A phenylalanine sits near the middle of a largely helical site on an acyl carrier protein from Limimaricola, with small hydrophobic residues and charged side chains around it. The binder aimed at this site is a nanobody of 119 residues. All structures here are models, so every effect on binding is a prediction rather than a measurement.

Target sequence: MSSGEPFEALTLKTSELAHLMDKAETTRRRAIAERVADWDEENFADDPVATEQIGGSIERIEVALDDLFLMRAAYVFDGRRDEVSVPVSDLVDLLMETDFN

Starting nanobody: QVQLVESGGGLVQAGGSLRLSCAASGITSIFAVLGWYRQAPGKERELVAGITLRSGSTYYADSVKGRFTISRDNAKNTVYLQMNSLKPEDTAVYYCAAMEESGDFYAYWGQGTQVTVSS

Predicted structure:
């Protein structure tokens, strides 16, 4: 997450961050489901390159989903804090959908 | 159900090392996080280090990067926190915690173990 250099952080309401994280989770789970459906409809049984490409795409989204869970653990966890300080780089990663295209 | 049993805390001099252990059972989610949180007097609890059970991805708080290492032993369902180069500001109660992804966000907590770093 952090590149090892201090970056500016923003203070957010924990409830707003949790909402953004829930939206990001929904998007990532939908992207996995779409790729699984593509695989199931498919003619990929005898095409190892296409199979590897879809599998790799699913794995990348699953890693992004794991990273999201780690962010929840770091910043939201039990929801008892009213506000939380989040590095800007983490917020940008949360809002960008670069891993799904 | 999820059960967490912590061990390894204690008193150590600055510059020293400790290894915390957390035995976890009952974790059924593929996407669970196990982690170590700490709470110093007068401060909010913070995640120190976390690891995902699915992929083994890790997180470290900036204040401990390069000094602490989280690891797991899948054969024993045990998570470790190796704490090196300890500083007085690492003094806190350390909690093992687990998070499942089973629809609602949950955190399960151990009872905590005291780590005290003297100068």
């Amino acid at each position: 997450m952090s590149s090892g250099e201090p970056f500016e952080a923003l203070t957010l309401k924990t409830s707003e961050l949790a909402h953004l994280m829930d939206k990001a989770e929904t998007t990532r789970r939908r992207a996995i489901a779409e790729r699984v459906a593509d695989w199931d409809e498919e003619n990929f049984a005898d095409d190892p390159v296409a199979t590897e490409q879809i599998g790799g795409s699913i794995e990348r989204i699953e890693v992004a989903l794991d990273d999201l869970f780690l962010m929840r653990a770091a910043y939201v966890f039990d929801g008892r804090r009213d506000e939380v300080s989040v590095p800007v780089s983490d917020l940008v990663d949360l809002l960008m959908e670069t891993d799904f295209n | 159900q999820v059960q967490l049993v912590e061990s390894g805390g204690g008193l150590v001099q600055a510059g020293g090392s400790l290894r915390l252990s957390c035995a976890a059972s009952g974790i059924t989610s593929i996407f669970a996080v196990l982690g170590w949180y700490r709470q110093a007097p007068g401060k909010e609890r913070e995640l120190v280090a976390g690891i995902t059970l699915r992929s083994g991805s890790t997180y470290y708080a900036d204040s401990v990067k390069g000094r602490f290492t989280i690891s797991r032993d899948n054969a024993k369902n045990t998570v470790y926190l190796q704490m090196n180069s300890l500083k007085p500001e690492d003094t806190a109660v350390y909690y093992c915690a687990a998070m499942e992804e089973s629809g609602d966000f949950y955190a399960y907590w151990g009872q905590g173990t005291q780590v005290t770093v003297s100068s």

Residues are numbered sequentially along each chain, not by an antibody scheme. Each round mutates the template, meaning the best design so far, and is compared with it.

Q: What does V33Y, in the binder's CDR1 loop, do?

A: The mutant is expected to be a weaker binder. Val33 packs against the target's Phe69 and Leu70, whereas the tyrosine version has no reliable pose. A compact side chain probably suits this hydrophobic patch better than a long ring. The template stays.

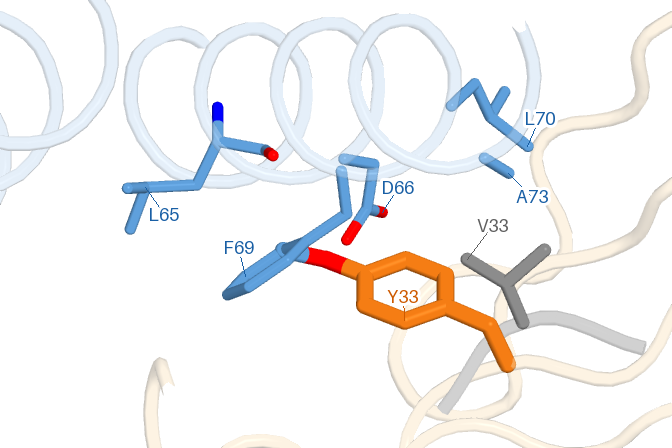
V33Y near target Phe69 and Leu70, with the old side chain gray, the new one orange and target residues blue. Dashes in these pictures mark polar contacts in a single prediction; the text counts only contacts that most of the models share.

Q: How does S57F, in CDR2, fare?

A: Computed binding goes down sharply, and the mutation is dropped. Ser57 only brushes the target's Val63, Asp66, Asp67 and Leu70. The mutant cannot be placed with confidence, but a bulky, nonpolar ring may fit poorly beside two aspartates.

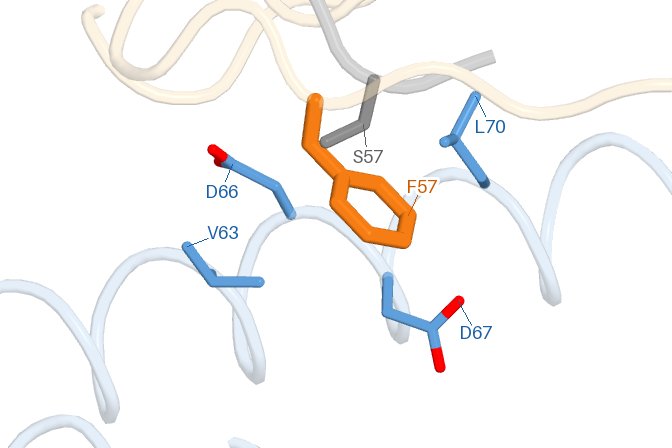
S57F with target Val63, Asp66, Asp67 and Leu70.

Q: What follows from E101I, in CDR3?

A: It is predicted to weaken binding, so Glu101 stays. The glutamate forms a salt bridge with target Arg29 and rests against Phe69. Isoleucine cannot pair with a charge, which is a plausible cause, though its pose is too uncertain to show this.

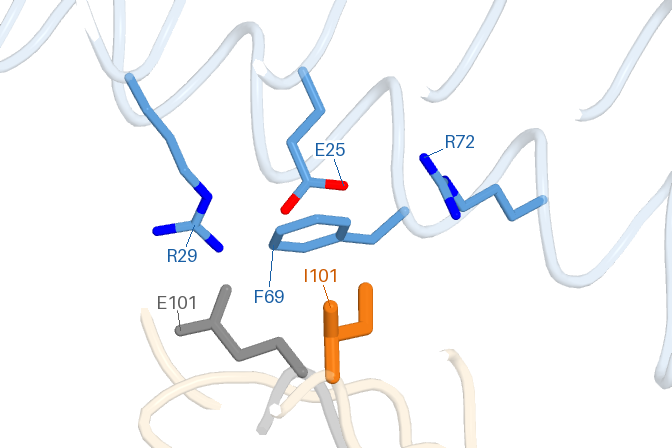
E101I with target Glu25, Arg29, Phe69 and Arg72.

Q: What is the effect of I51P, in CDR2?

A: Computed binding goes down, and the template is unchanged. Ile51 hardly reaches target Leu70, and the mutant gives no dependable pose. Proline restricts the backbone and lacks an amide hydrogen, so it may distort the strand leading into the loop.

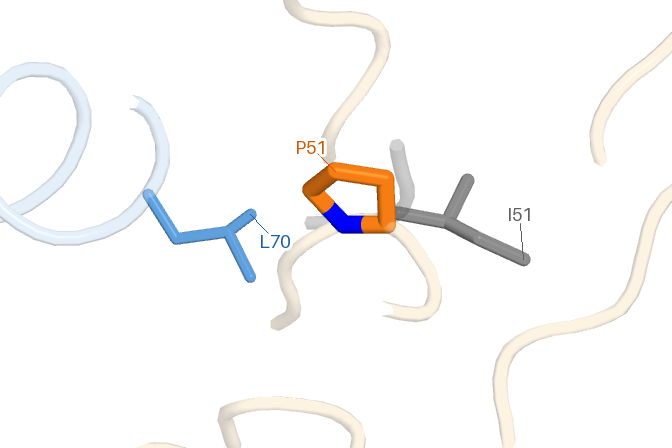
I51P overlaid on the template's pose, beside target Leu70.

Q: What happens with G50F, at the base of CDR2?

A: This nanobody is expected to be a much weaker binder and is set aside. Gly50 just grazes target Leu70, and the phenylalanine version has no trustworthy placement. The absence of a side chain may be what lets the target helix approach.

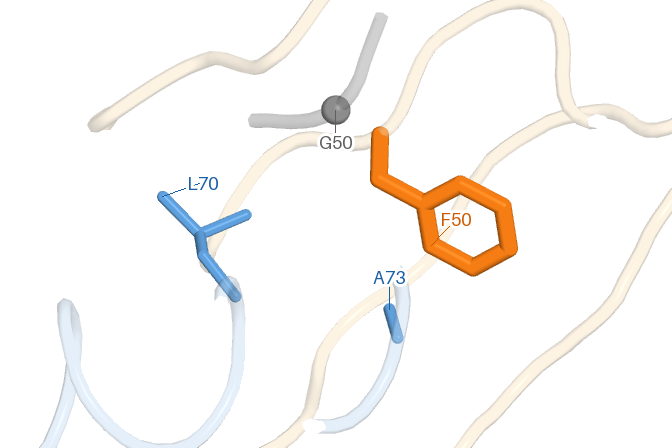
G50F with target Leu70 and Ala73.

Q: How do F31L in CDR1 and F105D in CDR3 fare together?

A: Computed binding holds about level, and neither is kept. Binder position 31 has no stable target contact with either side chain. Phe105 lies against target Arg72 and Phe77, while Asp105 holds on to nothing consistently. Elsewhere, the binder's Met99 gains packing on Arg72 and its Glu44 loses packing on Arg81. The ring at 105 seems dispensable in this setting, although the other changes could mask a cost.

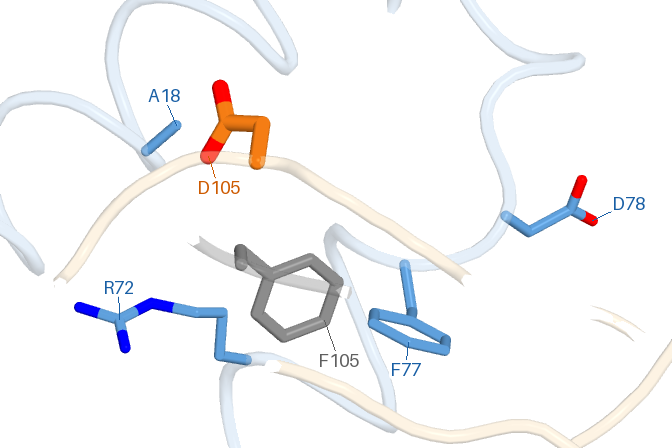
F105D with target Ala18, Arg72, Phe77 and Asp78.

Q: What comes of pairing R54Y in CDR2 with E101I in CDR3?

A: The pair is predicted to weaken binding greatly and is discarded. Binder Arg54 packs on target Glu62, and Glu101 pairs with target Arg29; the double mutant has no reliable pose. E101I alone has a smaller predicted cost, so tyrosine may add to the harm, but R54Y is not tested alone.

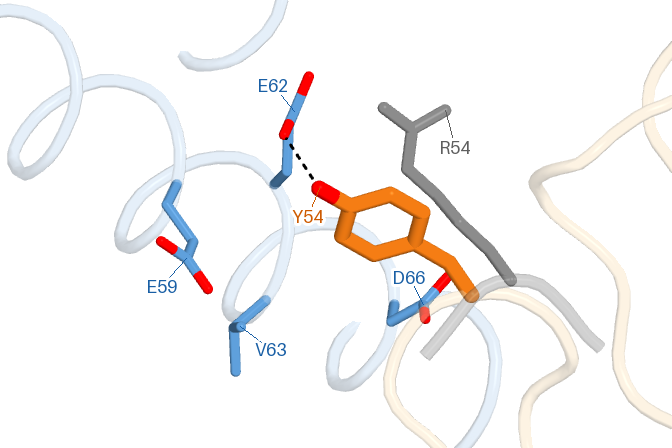
R54Y with target Glu59, Glu62, Val63 and Asp66.

Q: What does F31I, in CDR1, do?

A: The mutant is expected to be a stronger binder and becomes the template. Neither Phe31 nor Ile31 touches the target steadily, so contacts do not explain the gain. An indirect effect on the loop's shape is possible.

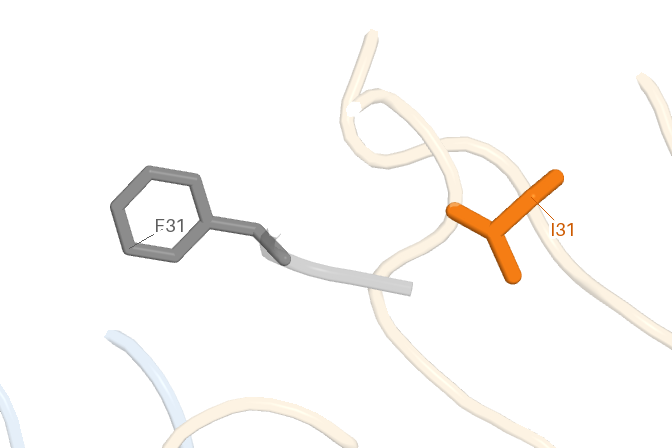
F31I with the old binder overlaid on the new pose and no target residue close enough to draw.

Q: How does R54S, in CDR2, compare?

A: Computed binding barely moves, so Arg54 remains. In this template, the arginine forms salt bridges with target Glu62 and Asp66, and also packs on Glu62 and hydrogen-bonds to its backbone. Serine offers just a hydrogen bond to Asp66. The salt bridges may be worth little because water competes for charged groups at a surface.

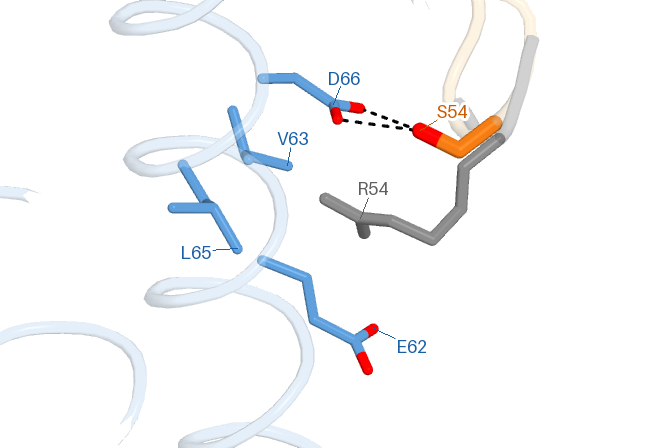
R54S with target Glu62, Val63, Leu65 and Asp66.

Q: What is the effect of F105Y, in CDR3?

A: Predicted binding is about the same, and the mutation is not kept. Here Phe105 packs only on target Arg72. Tyr105 packs on Ala18, Arg72 and Phe77, and hydrogen-bonds to Asp22, Arg72 and the Ala18 backbone. However, the binder's framework residues Tyr37 and Trp109 lose their packing on Phe77, so gains and losses may cancel.

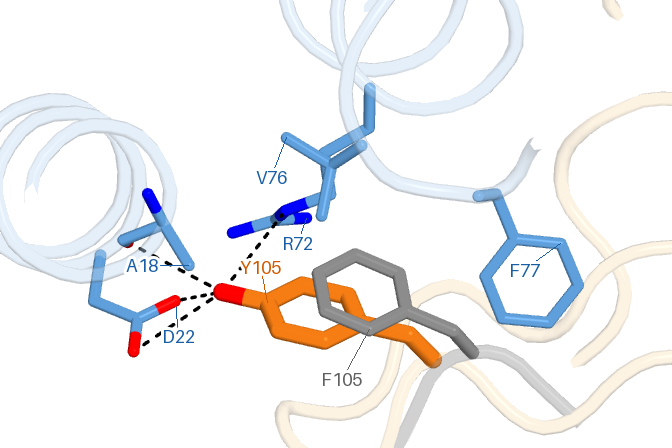
F105Y with target Ala18, Asp22, Arg72 and Phe77.

Q: What happens with S55L, in CDR2?

A: Computed binding goes up, and Leu55 joins the template. Ser55 hydrogen-bonds to target Asp66 through both side chain and backbone. Leucine keeps the backbone bond and packs on Glu62, Val63 and Asp66. The binder's Ser57 now packs on Asp66 and hydrogen-bonds to it, while Arg54 trades packing on Glu62 for Leu65. Leucine probably helps by covering more of the helix while a neighbor takes over the polar role.

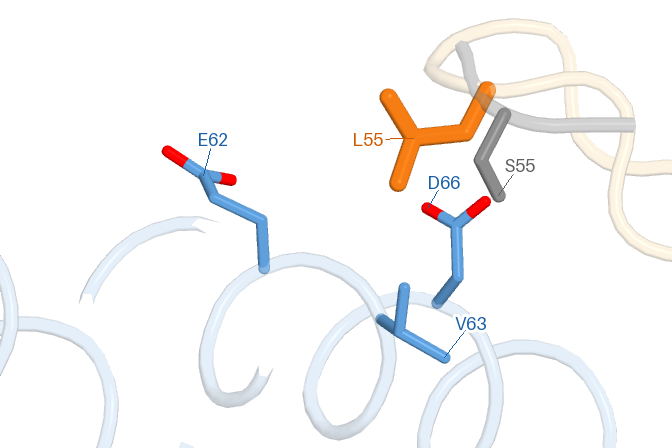
S55L with target Glu62, Val63 and Asp66.

Q: What follows from Y59L, in CDR2?

A: The mutant is expected to bind about as well, and Tyr59 stays. Tyrosine lies on target Leu70 and Ala74, while leucine reaches only Leu70. Covering Leu70 appears sufficient, with no need for a ring.

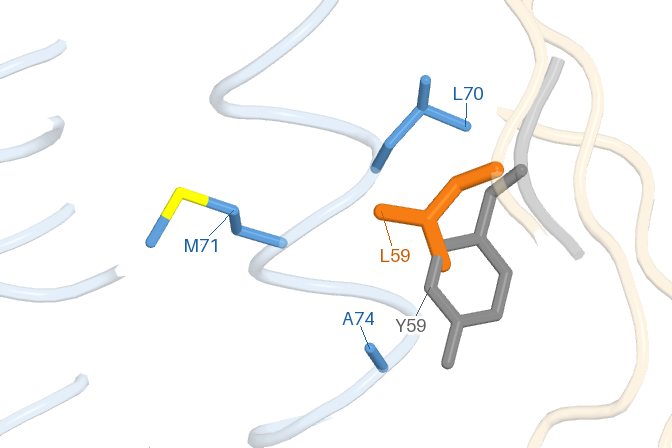
Y59L with target Leu70, Met71 and Ala74.

Q: How do G56N in CDR2 and S102R in CDR3 fare together?

A: They are predicted to strengthen binding, and both are carried forward. Binder position 56 only skims target Asp66 before and after. Ser102 scarcely meets target Arg72, but Arg102 forms a salt bridge with Glu25, packs on Asp22 and Glu25, and hydrogen-bonds to Thr26 and the Asp22 backbone. A long, positive side chain suits this acidic patch and is the likelier contributor, though neither mutation is tested alone.

Other contacts shift too. The binder's Gly103 gains a backbone hydrogen bond to Arg72, Phe105 reaches Leu17, and Tyr37 switches from Phe77 to Val76. Its Glu44 stops packing on Arg81, as does Leu55 on Val63.

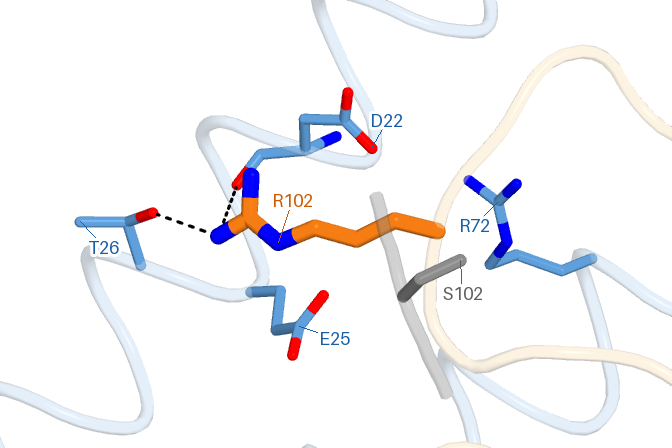
S102R with the old binder overlaid on the new pose, near target Asp22, Glu25, Thr26 and Arg72.

Q: What comes of L55K in CDR2 with Y106N in CDR3?

A: Computed binding goes down, so both are dropped. Lys55 keeps leucine's contacts with target Glu62 and Asp66 and adds salt bridges to Glu59 and Glu62. Tyr106 has no steady target contact, and Asn106 only brushes Phe77. Meanwhile, binder Arg54 loses packing on Leu65 and Asp66, and Tyr37 loses Val76. The new charge pairs may not repay that lost packing, but either mutation could be responsible.

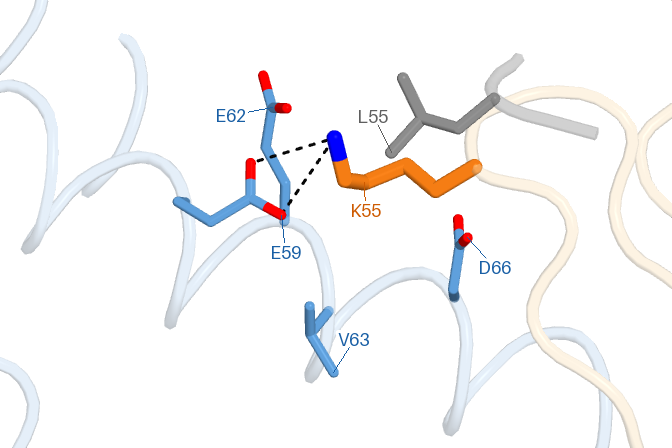
L55K with target Glu59, Glu62, Val63 and Asp66.

Q: What do A32K in CDR1 and Y106S in CDR3 do together?

A: Predicted binding is essentially unchanged, and the template stays. Like Ala32, Lys32 packs on target Phe69, but it brings a positive charge close to Arg29. Ser106 grazes Val76, where tyrosine has no lasting contact, and binder Leu55 regains Val63. Any repulsion seems mild or offset.

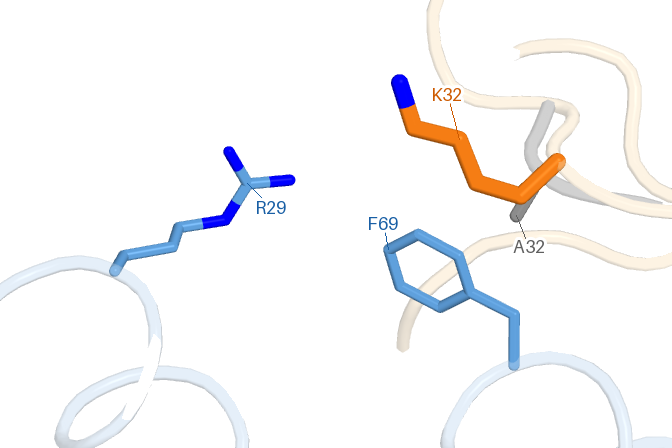
A32K with target Arg29 and Phe69.

Q: How does Y106W, in CDR3, fare?

A: The mutant is expected to be a far weaker binder and is rejected. Tyr106 makes no consistent target contact, and the tryptophan version cannot be placed reliably, so contacts offer no explanation. The larger ring might disturb how CDR3 folds.

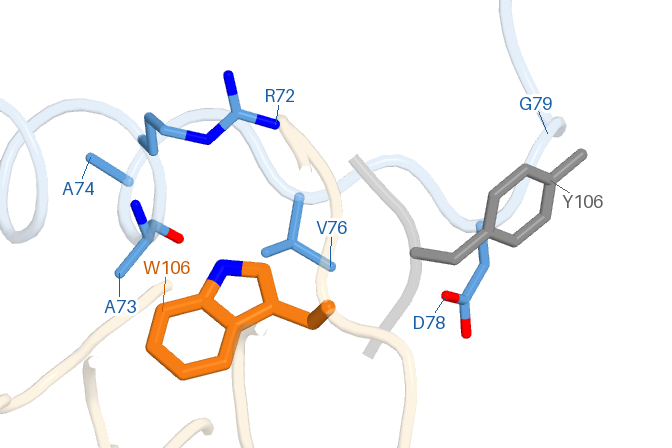
Y106W overlaid on the template's pose, near target Arg72, Ala73, Val76 and Asp78.

Q: What happens with R54L and Y59K, both in CDR2?

A: Computed binding stays about level, and neither is adopted. Leu54 packs on target Glu62 and Asp66 but gives up arginine's salt bridges, its hydrogen bond to the Glu62 backbone and its contact with Leu65. Lys59 packs on Leu70 as tyrosine does, presumably through its carbon chain. Binder Leu55 picks up Val63, and Glu101 packs on Glu25. Both mutated positions again look tolerant.

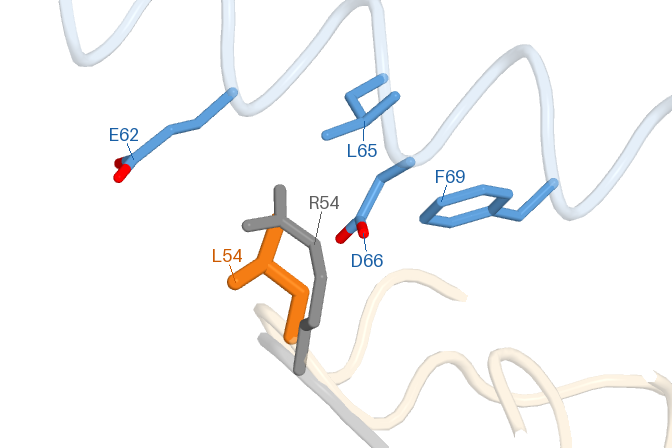
R54L with target Glu62, Leu65, Asp66 and Phe69.

Q: What is the effect of D104Y, in CDR3?

A: No clear change in binding is predicted, so Asp104 stays. Aspartate hardly touches target Ala18 and Arg72, whereas tyrosine packs on both, plus Met21 and Asp22, and hydrogen-bonds to the Asp22 backbone. But binder Arg102 loses its hydrogen bonds to that backbone and Thr26, and Phe105 loses Val76. The ring seems to gain contacts at its neighbors' expense.

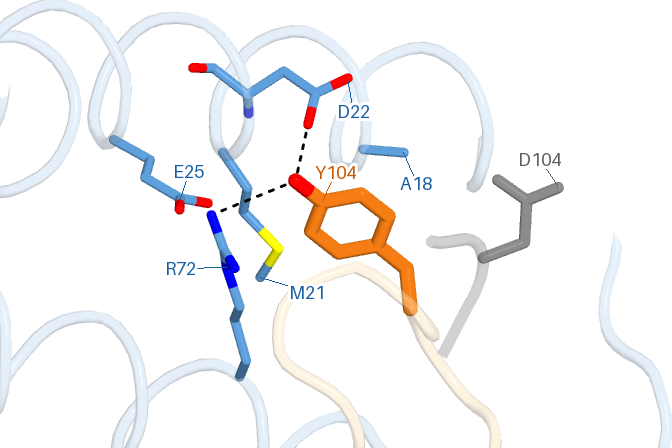
D104Y with target Ala18, Met21, Asp22 and Arg72.

The best design overall carries F31I, S55L, G56N and S102R. It is expected to be a much stronger binder than the starting nanobody, and its interface is modeled with confidence.

Final nanobody: QVQLVESGGGLVQAGGSLRLSCAASGITSIIAVLGWYRQAPGKERELVAGITLRLNSTYYADSVKGRFTISRDNAKNTVYLQMNSLKPEDTAVYYCAAMEERGDFYAYWGQGTQVTVSS

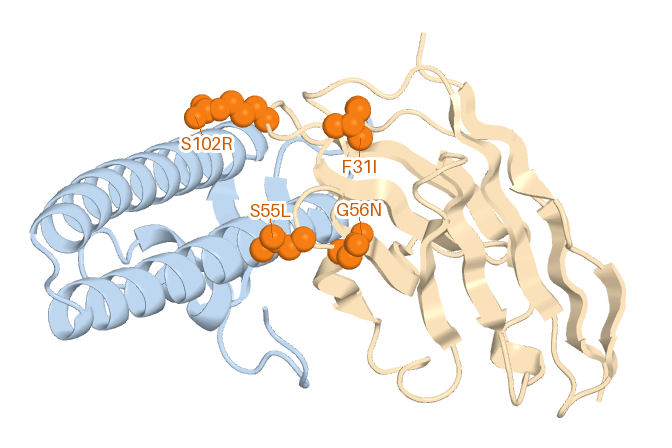
The final complex, with the target pale blue, the binder pale orange and side chains that differ from the start as orange spheres.

The predictions favor a close hydrophobic fit over the target's Phe69, Leu70, Ala73, Ala74 and Val76. The binder supplies it with compact Ala32 and Val33, along with Leu47, Met99 and framework aromatics Tyr37 and Trp109, while Gly50 probably leaves room for the helix. Around target Asp66, they favor leucine at binder position 55 for packing, with small hydrogen-bonding side chains at 52 and 57. In CDR3, they favor an acid at 101 facing target Arg29 and an arginine at 102, introduced together with Asn56, facing Asp22 and Glu25. Isoleucine is preferred at 31 for reasons the contacts leave open, and positions 54, 59, 104 and 105 accept some variety.

The models argue against aromatic rings at binder positions 33, 50 and 57, proline at 51, isoleucine at 101 and tryptophan at 106. Extra contacts or salt bridges bring no predicted gain in the rounds where position 55, 104 or 105 acquires them while other packing is lost, so a new side chain should be judged by what the whole interface keeps.